Nanobody mutations against a bacterial XRE family transcriptional regulator

The target, a DNA-binding XRE family transcriptional regulator from bacteria, possibly one domain of it: MDSLSDRLKKSRISVGLNQTELGKIIGVGKTTISMYETGNSTPSDEIKLKIAEYFNVSVDYLLGKTDIKNH

The starting nanobody, numbered sequentially along the chain: QVQLVESGGGVVQAGGSLRLSCAASGSNFSMVVAAWYRQAPGNVRRLVAAIFIRLDSKNYEDSVRGRFTISRDNAENTVSLQMNSLKPEDTAIYYCNVLTKNPWTGEREWSWGQGTQVTVSS

Predicted complex (target, then binder):
């Protein structure tokens, strides 16, 4: 299954956002988004919830525990 | 489809306050994220504040932190921006931007308001 890093990057690109734009929406800097997408940092639980809600996916999907985006 | 109606703009003296309101209407939707953007003449539209509705989590541009408050009010489908300690630099057209979701299909849609002018005189 894809990693959180892979799923975040694909989700961001699929809706046409750059890293700066996504960062402003969820409340982190561009560098922090880059670190999430390269696997150099893991989002906090709060940030995972924002990502999941923004992209309409489950946290389990985001974490790579399922291939089903949401129910 | 979701329609947004902004209100509350106007002219105010520096140091004053205004409350912007954004009312969303339509059928079969829930608000997921709401945001206020602003655009000063000759500049690009920039994020001012955002709220994740279910999480009640709020983010602000640095220049407005401590002065502006984004909230949703009791009407569920209304998001507000309380603007205190206004400065001439806050002069802009303010736009409401809302991500909605159809609770039956899961389909998501971003909608924009037409904008409301805020003018802060010195």
């Amino acid at each position: 299954m894809d990693s959180l890093s892979d799923r975040l990057k694909k989700s961001r690109i699929s809706v046409g956002l750059n890293q700066t734009e996504l960062g402003k929406i969820i409340g982190v800097g561009k560098t922090t988004i880059s670190m999430y997408e390269t696997g150099n940092s893991t989002p906090s639980d709060e940030i995972k919830l924002k990502i999941a809600e923004y992209f309409n996916v489950s946290v389990d999907y985001l974490l790579g525990k399922t291939d089903i985006k949401n129910h | 489809q979701v329609q947004l109606v902004e209100s509350g703009g106007g002219v105010v003296q520096a140091g004053g306050s205004l409350r912007l309101s954004c009312a969303a209407s339509g059928s079969n939707f829930s608000m997921v994220v709401a945001a206020w953007y602003r655009q000063a003449p000759g500049n690009v539209r920039r994020l001012v504040a955002a709220i994740f509705i279910r999480l009640d989590s709020k983010n602000y541009e640095d220049s407005v932190r401590g002065r502006f408050t984004i909230s949703r009010d009791n009407a569920e489908n209304t998001v507000s921006l309380q603007m205190n300690s206004l400065k001439p630099e806050d002069t802009a057209i303010y736009y409401c931007n809302v991500l909605t979701k159809n609770p039956w299909t899961g389909e998501r849609e971003w909608s924009w308001g037409q904008g409301t002018q805020v003018t802060v005189s010195s």

None of these nanobodies has been made or assayed, so every structure and binding effect is a prediction.

Step 1 introduces Leu99Gln in the nanobody's CDR3, where the leucine only grazes target Tyr54. Predicted binding is essentially unchanged. Gln99 forms a hydrogen bond to the Tyr54 backbone, which may only repay the cost of removing water from the amide. The starting design remains the parent sequence.

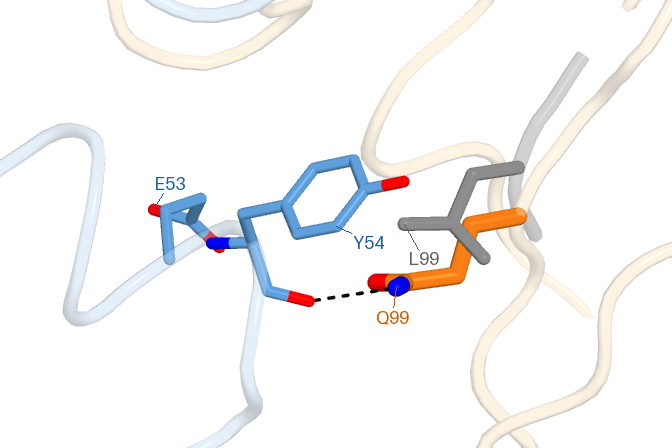
Leu99Gln beside target Glu53 and Tyr54, with the old side chain gray, the new one orange and target residues blue. Here and below, any dashes link polar atoms that lie close in one sampled model; the discussion ignores those that don't recur across predictions.

Step 2 makes Leu55Ile+Ser57Asn+Asn59Arg in CDR2. Leu55 rests against target Leu49 and Lys50, Ser57 hydrogen-bonds to Lys50, and Asn59 bonds to the Ile25 backbone while touching Gly27. The predicted effect is strongly negative. No reliable complex emerges, so the cause is uncertain, although an arginine near target Lys24 and Lys50 could be repelled.

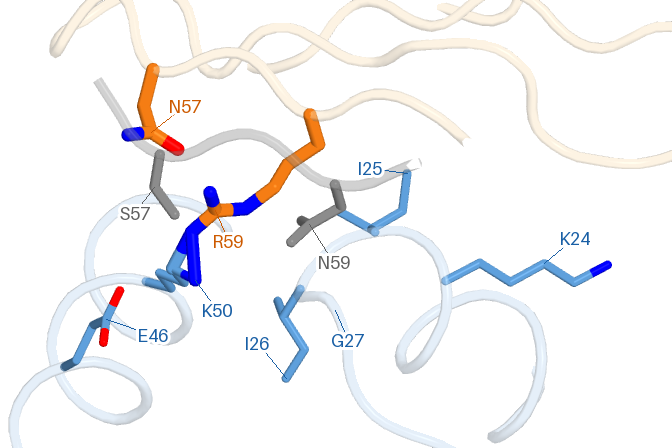
Asn59Arg and Ser57Asn with target Lys24, Ile25, Gly27 and Lys50.

Step 3 combines Phe52Met+Leu55Ile in CDR2. Phe52 lies on the helical target residues Ile25, Ile26 and Lys50, and Leu55 on Leu49 and Lys50. The variant is predicted to bind far more weakly. Its placement on the target is unresolved. Both replacements are hydrophobic, which suggests that shape matters here, whether the flat ring at 52 or the branching at 55.

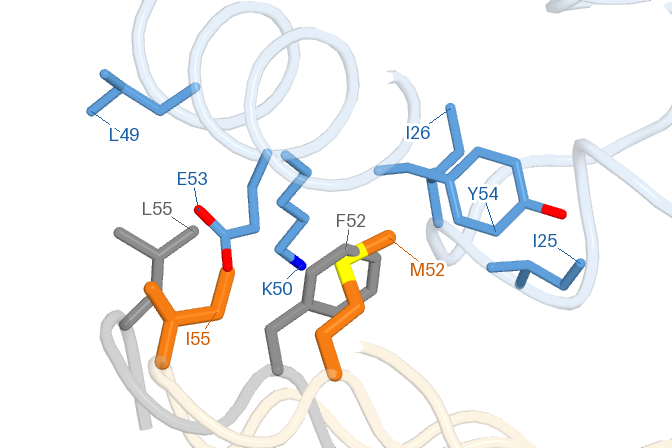
Phe52Met and Leu55Ile with target Ile25, Ile26, Leu49 and Lys50.

Step 4 is Leu55Met+Arg108Asn+Trp110Tyr. Leu55 contacts target Leu49 and Lys50, while in CDR3 Arg108 leans on the target's loop residue Asn56 and Trp110 on Tyr54. This variant is predicted to bind more tightly and becomes the parent sequence. Met55 extends its packing to Glu53, and Asn108 stays against Asn56. Tyr110 keeps the Tyr54 contact, bonds to its backbone and reaches target Val15. Val33, in CDR1, also settles against Tyr54. The broader packing may help, but this step cannot apportion the gain.

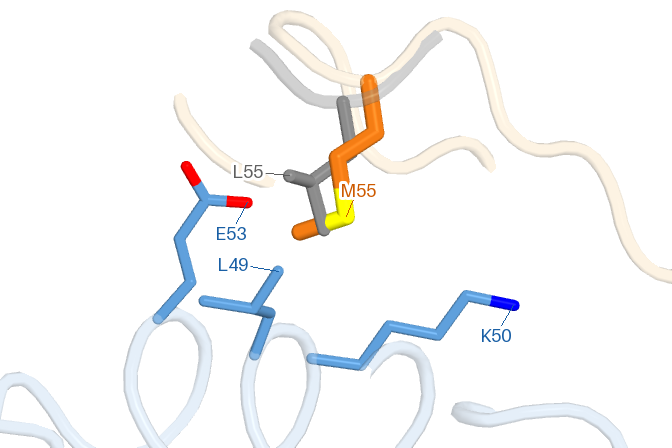
Leu55Met with target Leu49, Lys50 and Glu53.

Step 5 applies Met55Leu+Leu99Gln. In the parent sequence, Met55 covers target Leu49, Lys50 and Glu53, and Leu99 sits against Tyr54. The predicted effect is positive, and both mutations are carried forward. Leu55 keeps the methionine's partners, while Gln99 retains the Tyr54 packing and hydrogen-bonds to the backbone of Glu53 and Tyr54. An amide suits the carbonyls that are often free near the end of a helix. Since glutamine alone was neutral in step 1, either its new surroundings matter or the restored leucine contributes.

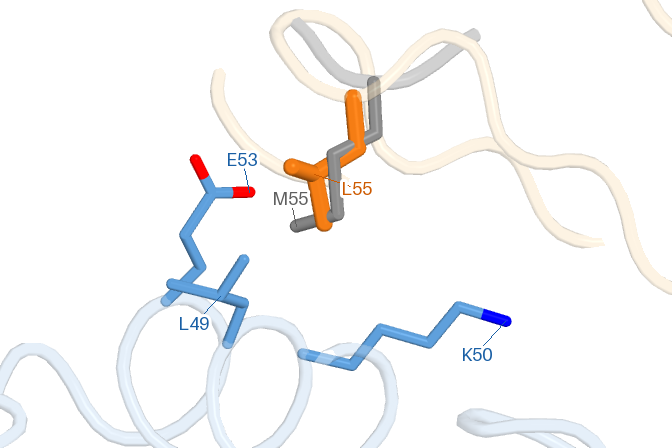
Met55Leu with target Leu49, Lys50 and Glu53.

Step 6 tests Gly106Arg in CDR3, where the glycine's backbone hydrogen-bonds to target Asn56. The variant scores about level with the parent sequence and is not retained. Arg106 preserves that bond, packs against target His71 and bonds to its backbone. His71 ends the chain shown and is probably mobile, so holding it may bring little.

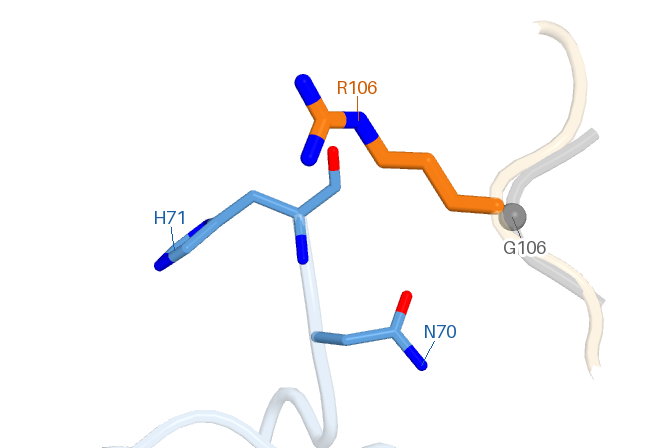
Gly106Arg with target Asn70 and His71.

Step 7 pairs Arg54Gln+Lys101Arg. In CDR2, Arg54 lies against target Glu53 and forms a salt bridge with it, and in CDR3, Lys101 only brushes Asn56. The prediction is for much weaker binding, so the parent sequence stands. Arg101 gains packing and a hydrogen bond with Asn56, but Gln54 hardly reaches Glu53, and Leu55 and Gln99 also lose hold of that residue. Removing the charge pair is a plausible cause, though Arg101 may share responsibility.

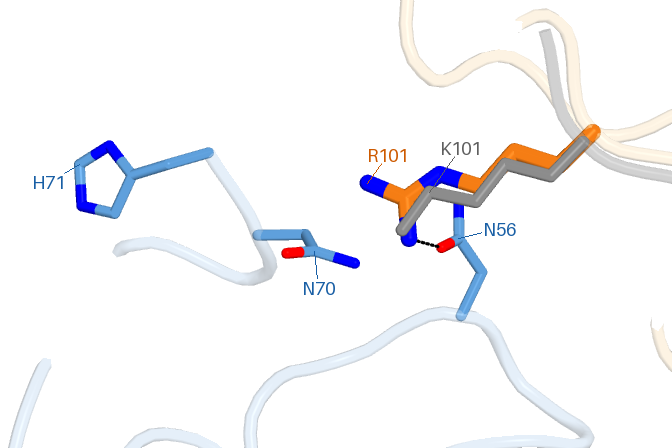
Lys101Arg with target Asn56, Asn70 and His71.

Step 8 introduces Phe52Tyr+Arg54His, replacing the ring on target Ile25, Ile26 and Lys50 and the arginine paired with Glu53. It scores far below the parent sequence. Tyr52 bonds to the Ile25 backbone and packs against Ile25, Lys50 and Glu53, but leaves Ile26. Nanobody Asn59 gains a hydrogen bond to Lys50. His54, shorter than arginine and mostly uncharged, scarcely meets Glu53. The new hydrogen bonds apparently cannot make up for the lost salt bridge, the shifted ring, or both.

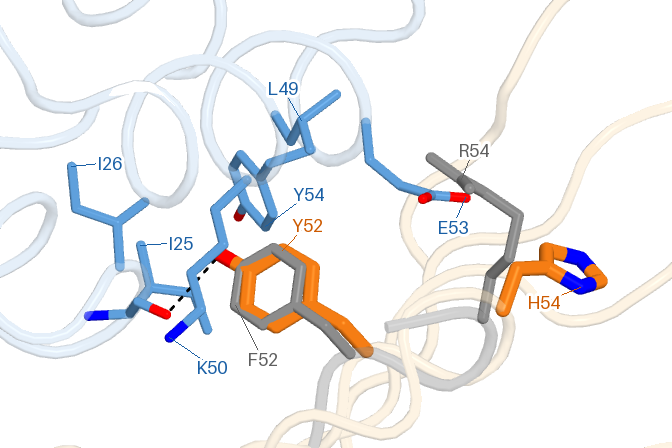
Phe52Tyr and Arg54His with target Ile25, Ile26, Lys50 and Glu53.

Step 9 makes Arg54Glu alone, reversing the charge that pairs with target Glu53. The predicted effect is large and negative. Glu54 puts one carboxylate beside another, and neighboring Leu55 loses its contact with target Leu49. Repulsion probably adds to the loss of the salt bridge. Together with steps 7 and 8, this points to a preference for positive charge at nanobody position 54.

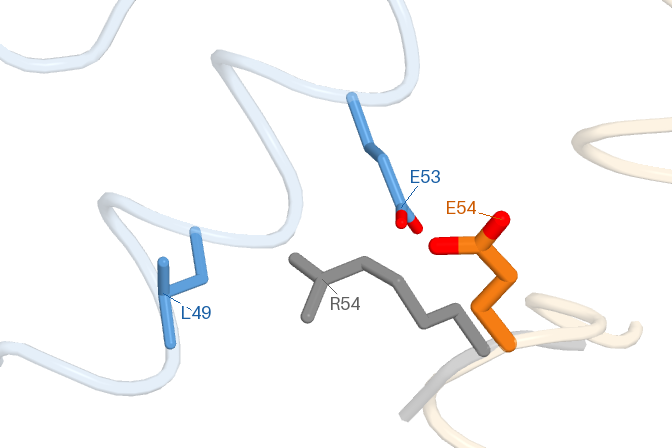
Arg54Glu with target Leu49 and Glu53.

Step 10 is Val33Ala, at the CDR1 residue that packs against target Tyr54. The variant is predicted to bind much more weakly and is discarded. The complex can no longer be modelled with confidence. Valine's extra methyl groups may fill the space beside the tyrosine ring or support the nanobody's own loops.

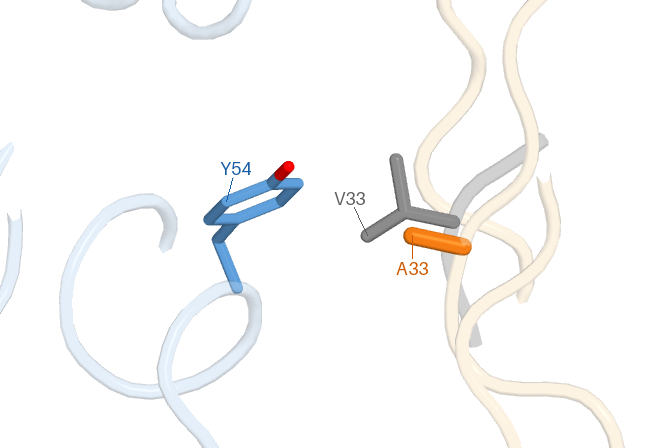
Val33Ala with target Tyr54.

Step 11 applies Tyr110Trp, restoring the starting residue. Tyr110 touches target Val15 and Tyr54 and hydrogen-bonds to the Tyr54 backbone. The variant scores above the parent sequence and replaces it. Trp110 keeps only the Tyr54 packing, and Leu55 loses its contact with Glu53, so the contacts do not explain the gain. The larger indole may simply cover the tyrosine better. The result also suggests that Tyr110 was not the source of the improvement in step 4.

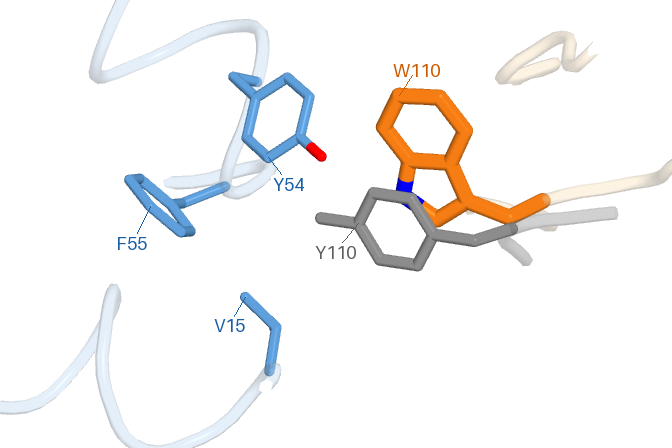
Tyr110Trp with target Val15, Tyr54 and Phe55.

Step 12 combines Lys101Arg+Gly106Arg. In the current parent sequence, Lys101 and the Gly106 backbone both hydrogen-bond to target Asn56. Much weaker binding is predicted. Arg101 keeps its bond, but Arg106 makes only glancing contact with Asn56 and His71. Nanobody Asn108 loses a hydrogen bond to Asn56, and Gln99 its bond to the Glu53 backbone. Arg106 alone was tolerated in an earlier background, so Arg101, or the two bulky cations together, may distort CDR3.

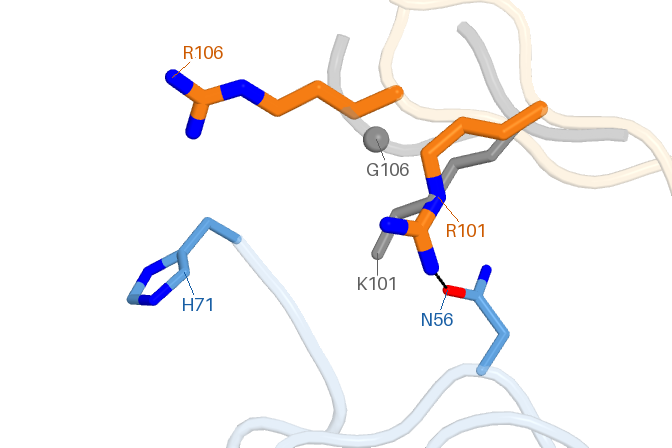
Gly106Arg and Lys101Arg with target Asn56 and His71.

Step 13 makes Ala50Tyr+Phe52Tyr+Asn108Phe. Ala50 in CDR2 lightly touches target Ile25, Phe52 now spans Ile25, Ile26, Lys50 and Tyr54, and Asn108 packs against and hydrogen-bonds to Asn56. The variant scores far below the parent sequence. No dependable binding arrangement is found. Tyrosine may be too large for position 50 and too polar for 52, and phenylalanine cannot supply the side-chain hydrogen bond at 108, but these effects are not separated.

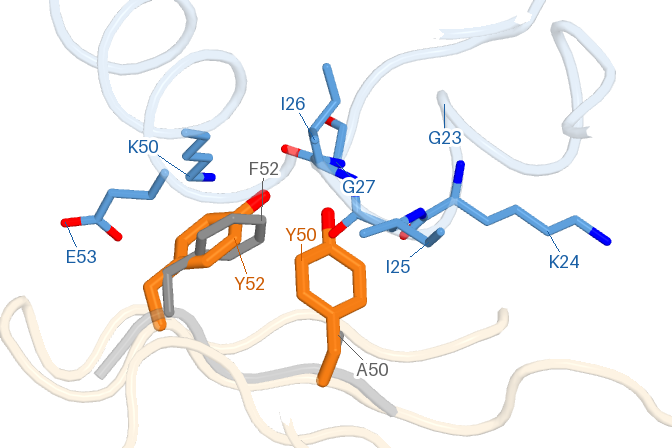
Phe52Tyr and Ala50Tyr laid onto the parent sequence's pose, with target Lys24, Ile25, Ile26 and Lys50.

Step 14 tests Phe52Glu+Asn108His, changing the ring that spans the target's Ile25, Ile26, Lys50 and Tyr54 and the amide bonded to Asn56. The predicted effect is sharply negative. The model gives no trustworthy placement. Although glutamate might pair with Lys50, burying its charge against two isoleucines is likely to be costly. The share due to His108 is unknown.

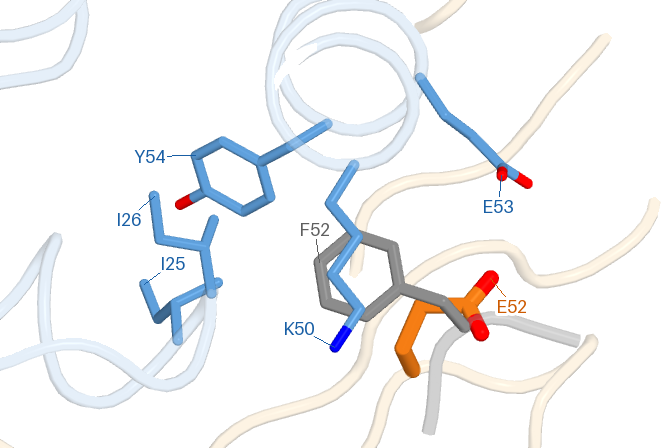
Phe52Glu with target Ile25, Ile26, Lys50 and Tyr54.

Step 15 introduces Ala50Trp+Phe52Asp+Leu55Tyr in CDR2. Ala50 sits at the edge of target Ile25, Phe52 covers the patch from Ile25 to Tyr54, and Leu55 rests on Leu49 and Lys50. This combination is predicted to bind far more weakly. With no credible complex to inspect, the reason is conjecture: aspartate puts a charge on a hydrophobic surface, and the two large rings may crowd it from either side.

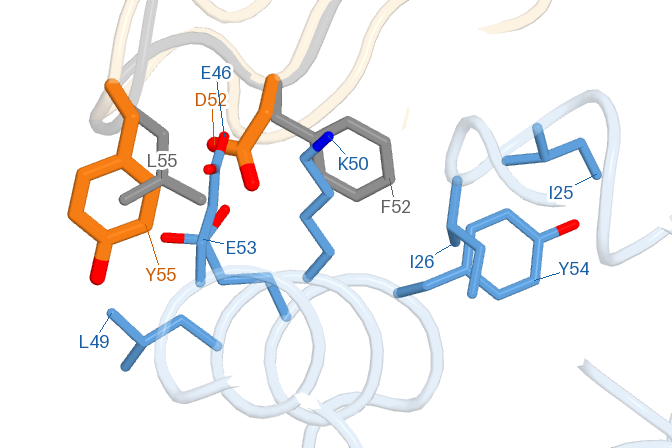
Phe52Asp and Leu55Tyr laid onto the parent sequence's pose, with target Ile25, Ile26, Leu49 and Lys50.

Step 16 is Gln99Lys+Pro103Arg+Asn108Lys in CDR3. Gln99 bonds to the backbone of target Glu53 and Tyr54, Pro103 has no lasting target contact, and Asn108 bonds to Asn56. Predicted binding falls far below that of the parent sequence, which is kept. Lys99 preserves the backbone bonds and touches Asn56, Arg103 stays off the target, and Lys108 packs against Asn56 without a hydrogen bond. Lys101 and Gly106 lose their bonds to Asn56, and Val33 leaves Tyr54. The added charge or the loss of the rigid proline may rearrange the loop.

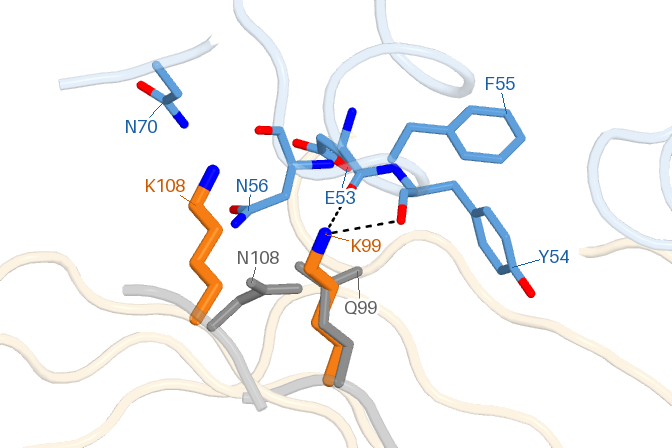
Gln99Lys and Asn108Lys with target Glu53, Tyr54 and Asn56.

The best design overall is the variant from step 11: QVQLVESGGGVVQAGGSLRLSCAASGSNFSMVVAAWYRQAPGNVRRLVAAIFIRLDSKNYEDSVRGRFTISRDNAENTVSLQMNSLKPEDTAIYYCNVQTKNPWTGENEWSWGQGTQVTVSS

It differs from the start only by Leu99Gln+Arg108Asn and is predicted to bind far more tightly, with a confidently modelled interface. Because Leu99Gln alone was neutral, Asn108 appears important, either by itself or in concert with Gln99.

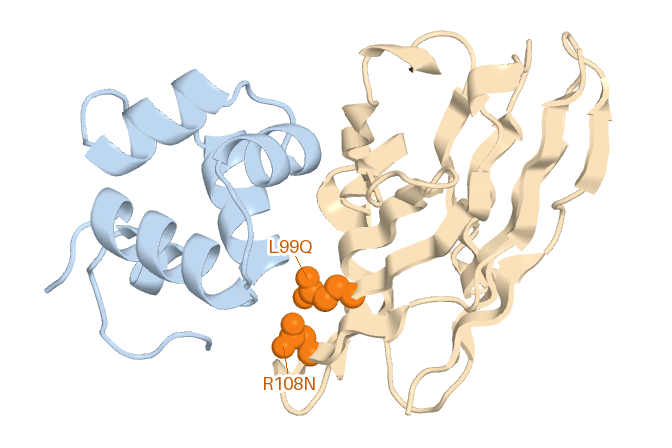
The final complex, with the target pale blue, the nanobody pale orange and the side chains that differ from the start as orange spheres.

The predictions favor a binder that covers the target's helical surface with well-fitted hydrophobic side chains. Nanobody Phe52 lies across Ile25, Ile26, Lys50 and Tyr54, and Leu55 meets Leu49 and Lys50, where methionine is also accommodated. Val33 and a large aromatic at 110, preferably tryptophan, pack against target Tyr54. Val32 on target Glu53 and framework Leu47 on Lys24 and Ile25 complete the packing, though neither was varied.

Around this surface, the predictions favor specific polar partners: Arg54 for target Glu53, an amide at 99 for the backbone of Glu53 and Tyr54, and Lys101, the Gly106 backbone and Asn108 for target Asn56. The best design also retains Ser57 for target Lys50 and Asn59 for the Ile25 backbone.

The clearest changes to avoid, each predicted to be harmful on its own, are a negative charge at nanobody position 54 and trimming Val33 to alanine. Replacing Phe52, placing large rings at 50, using isoleucine at 55 and adding several basic residues to CDR3 also accompany large predicted losses, but only in combinations, so their individual effects remain uncertain.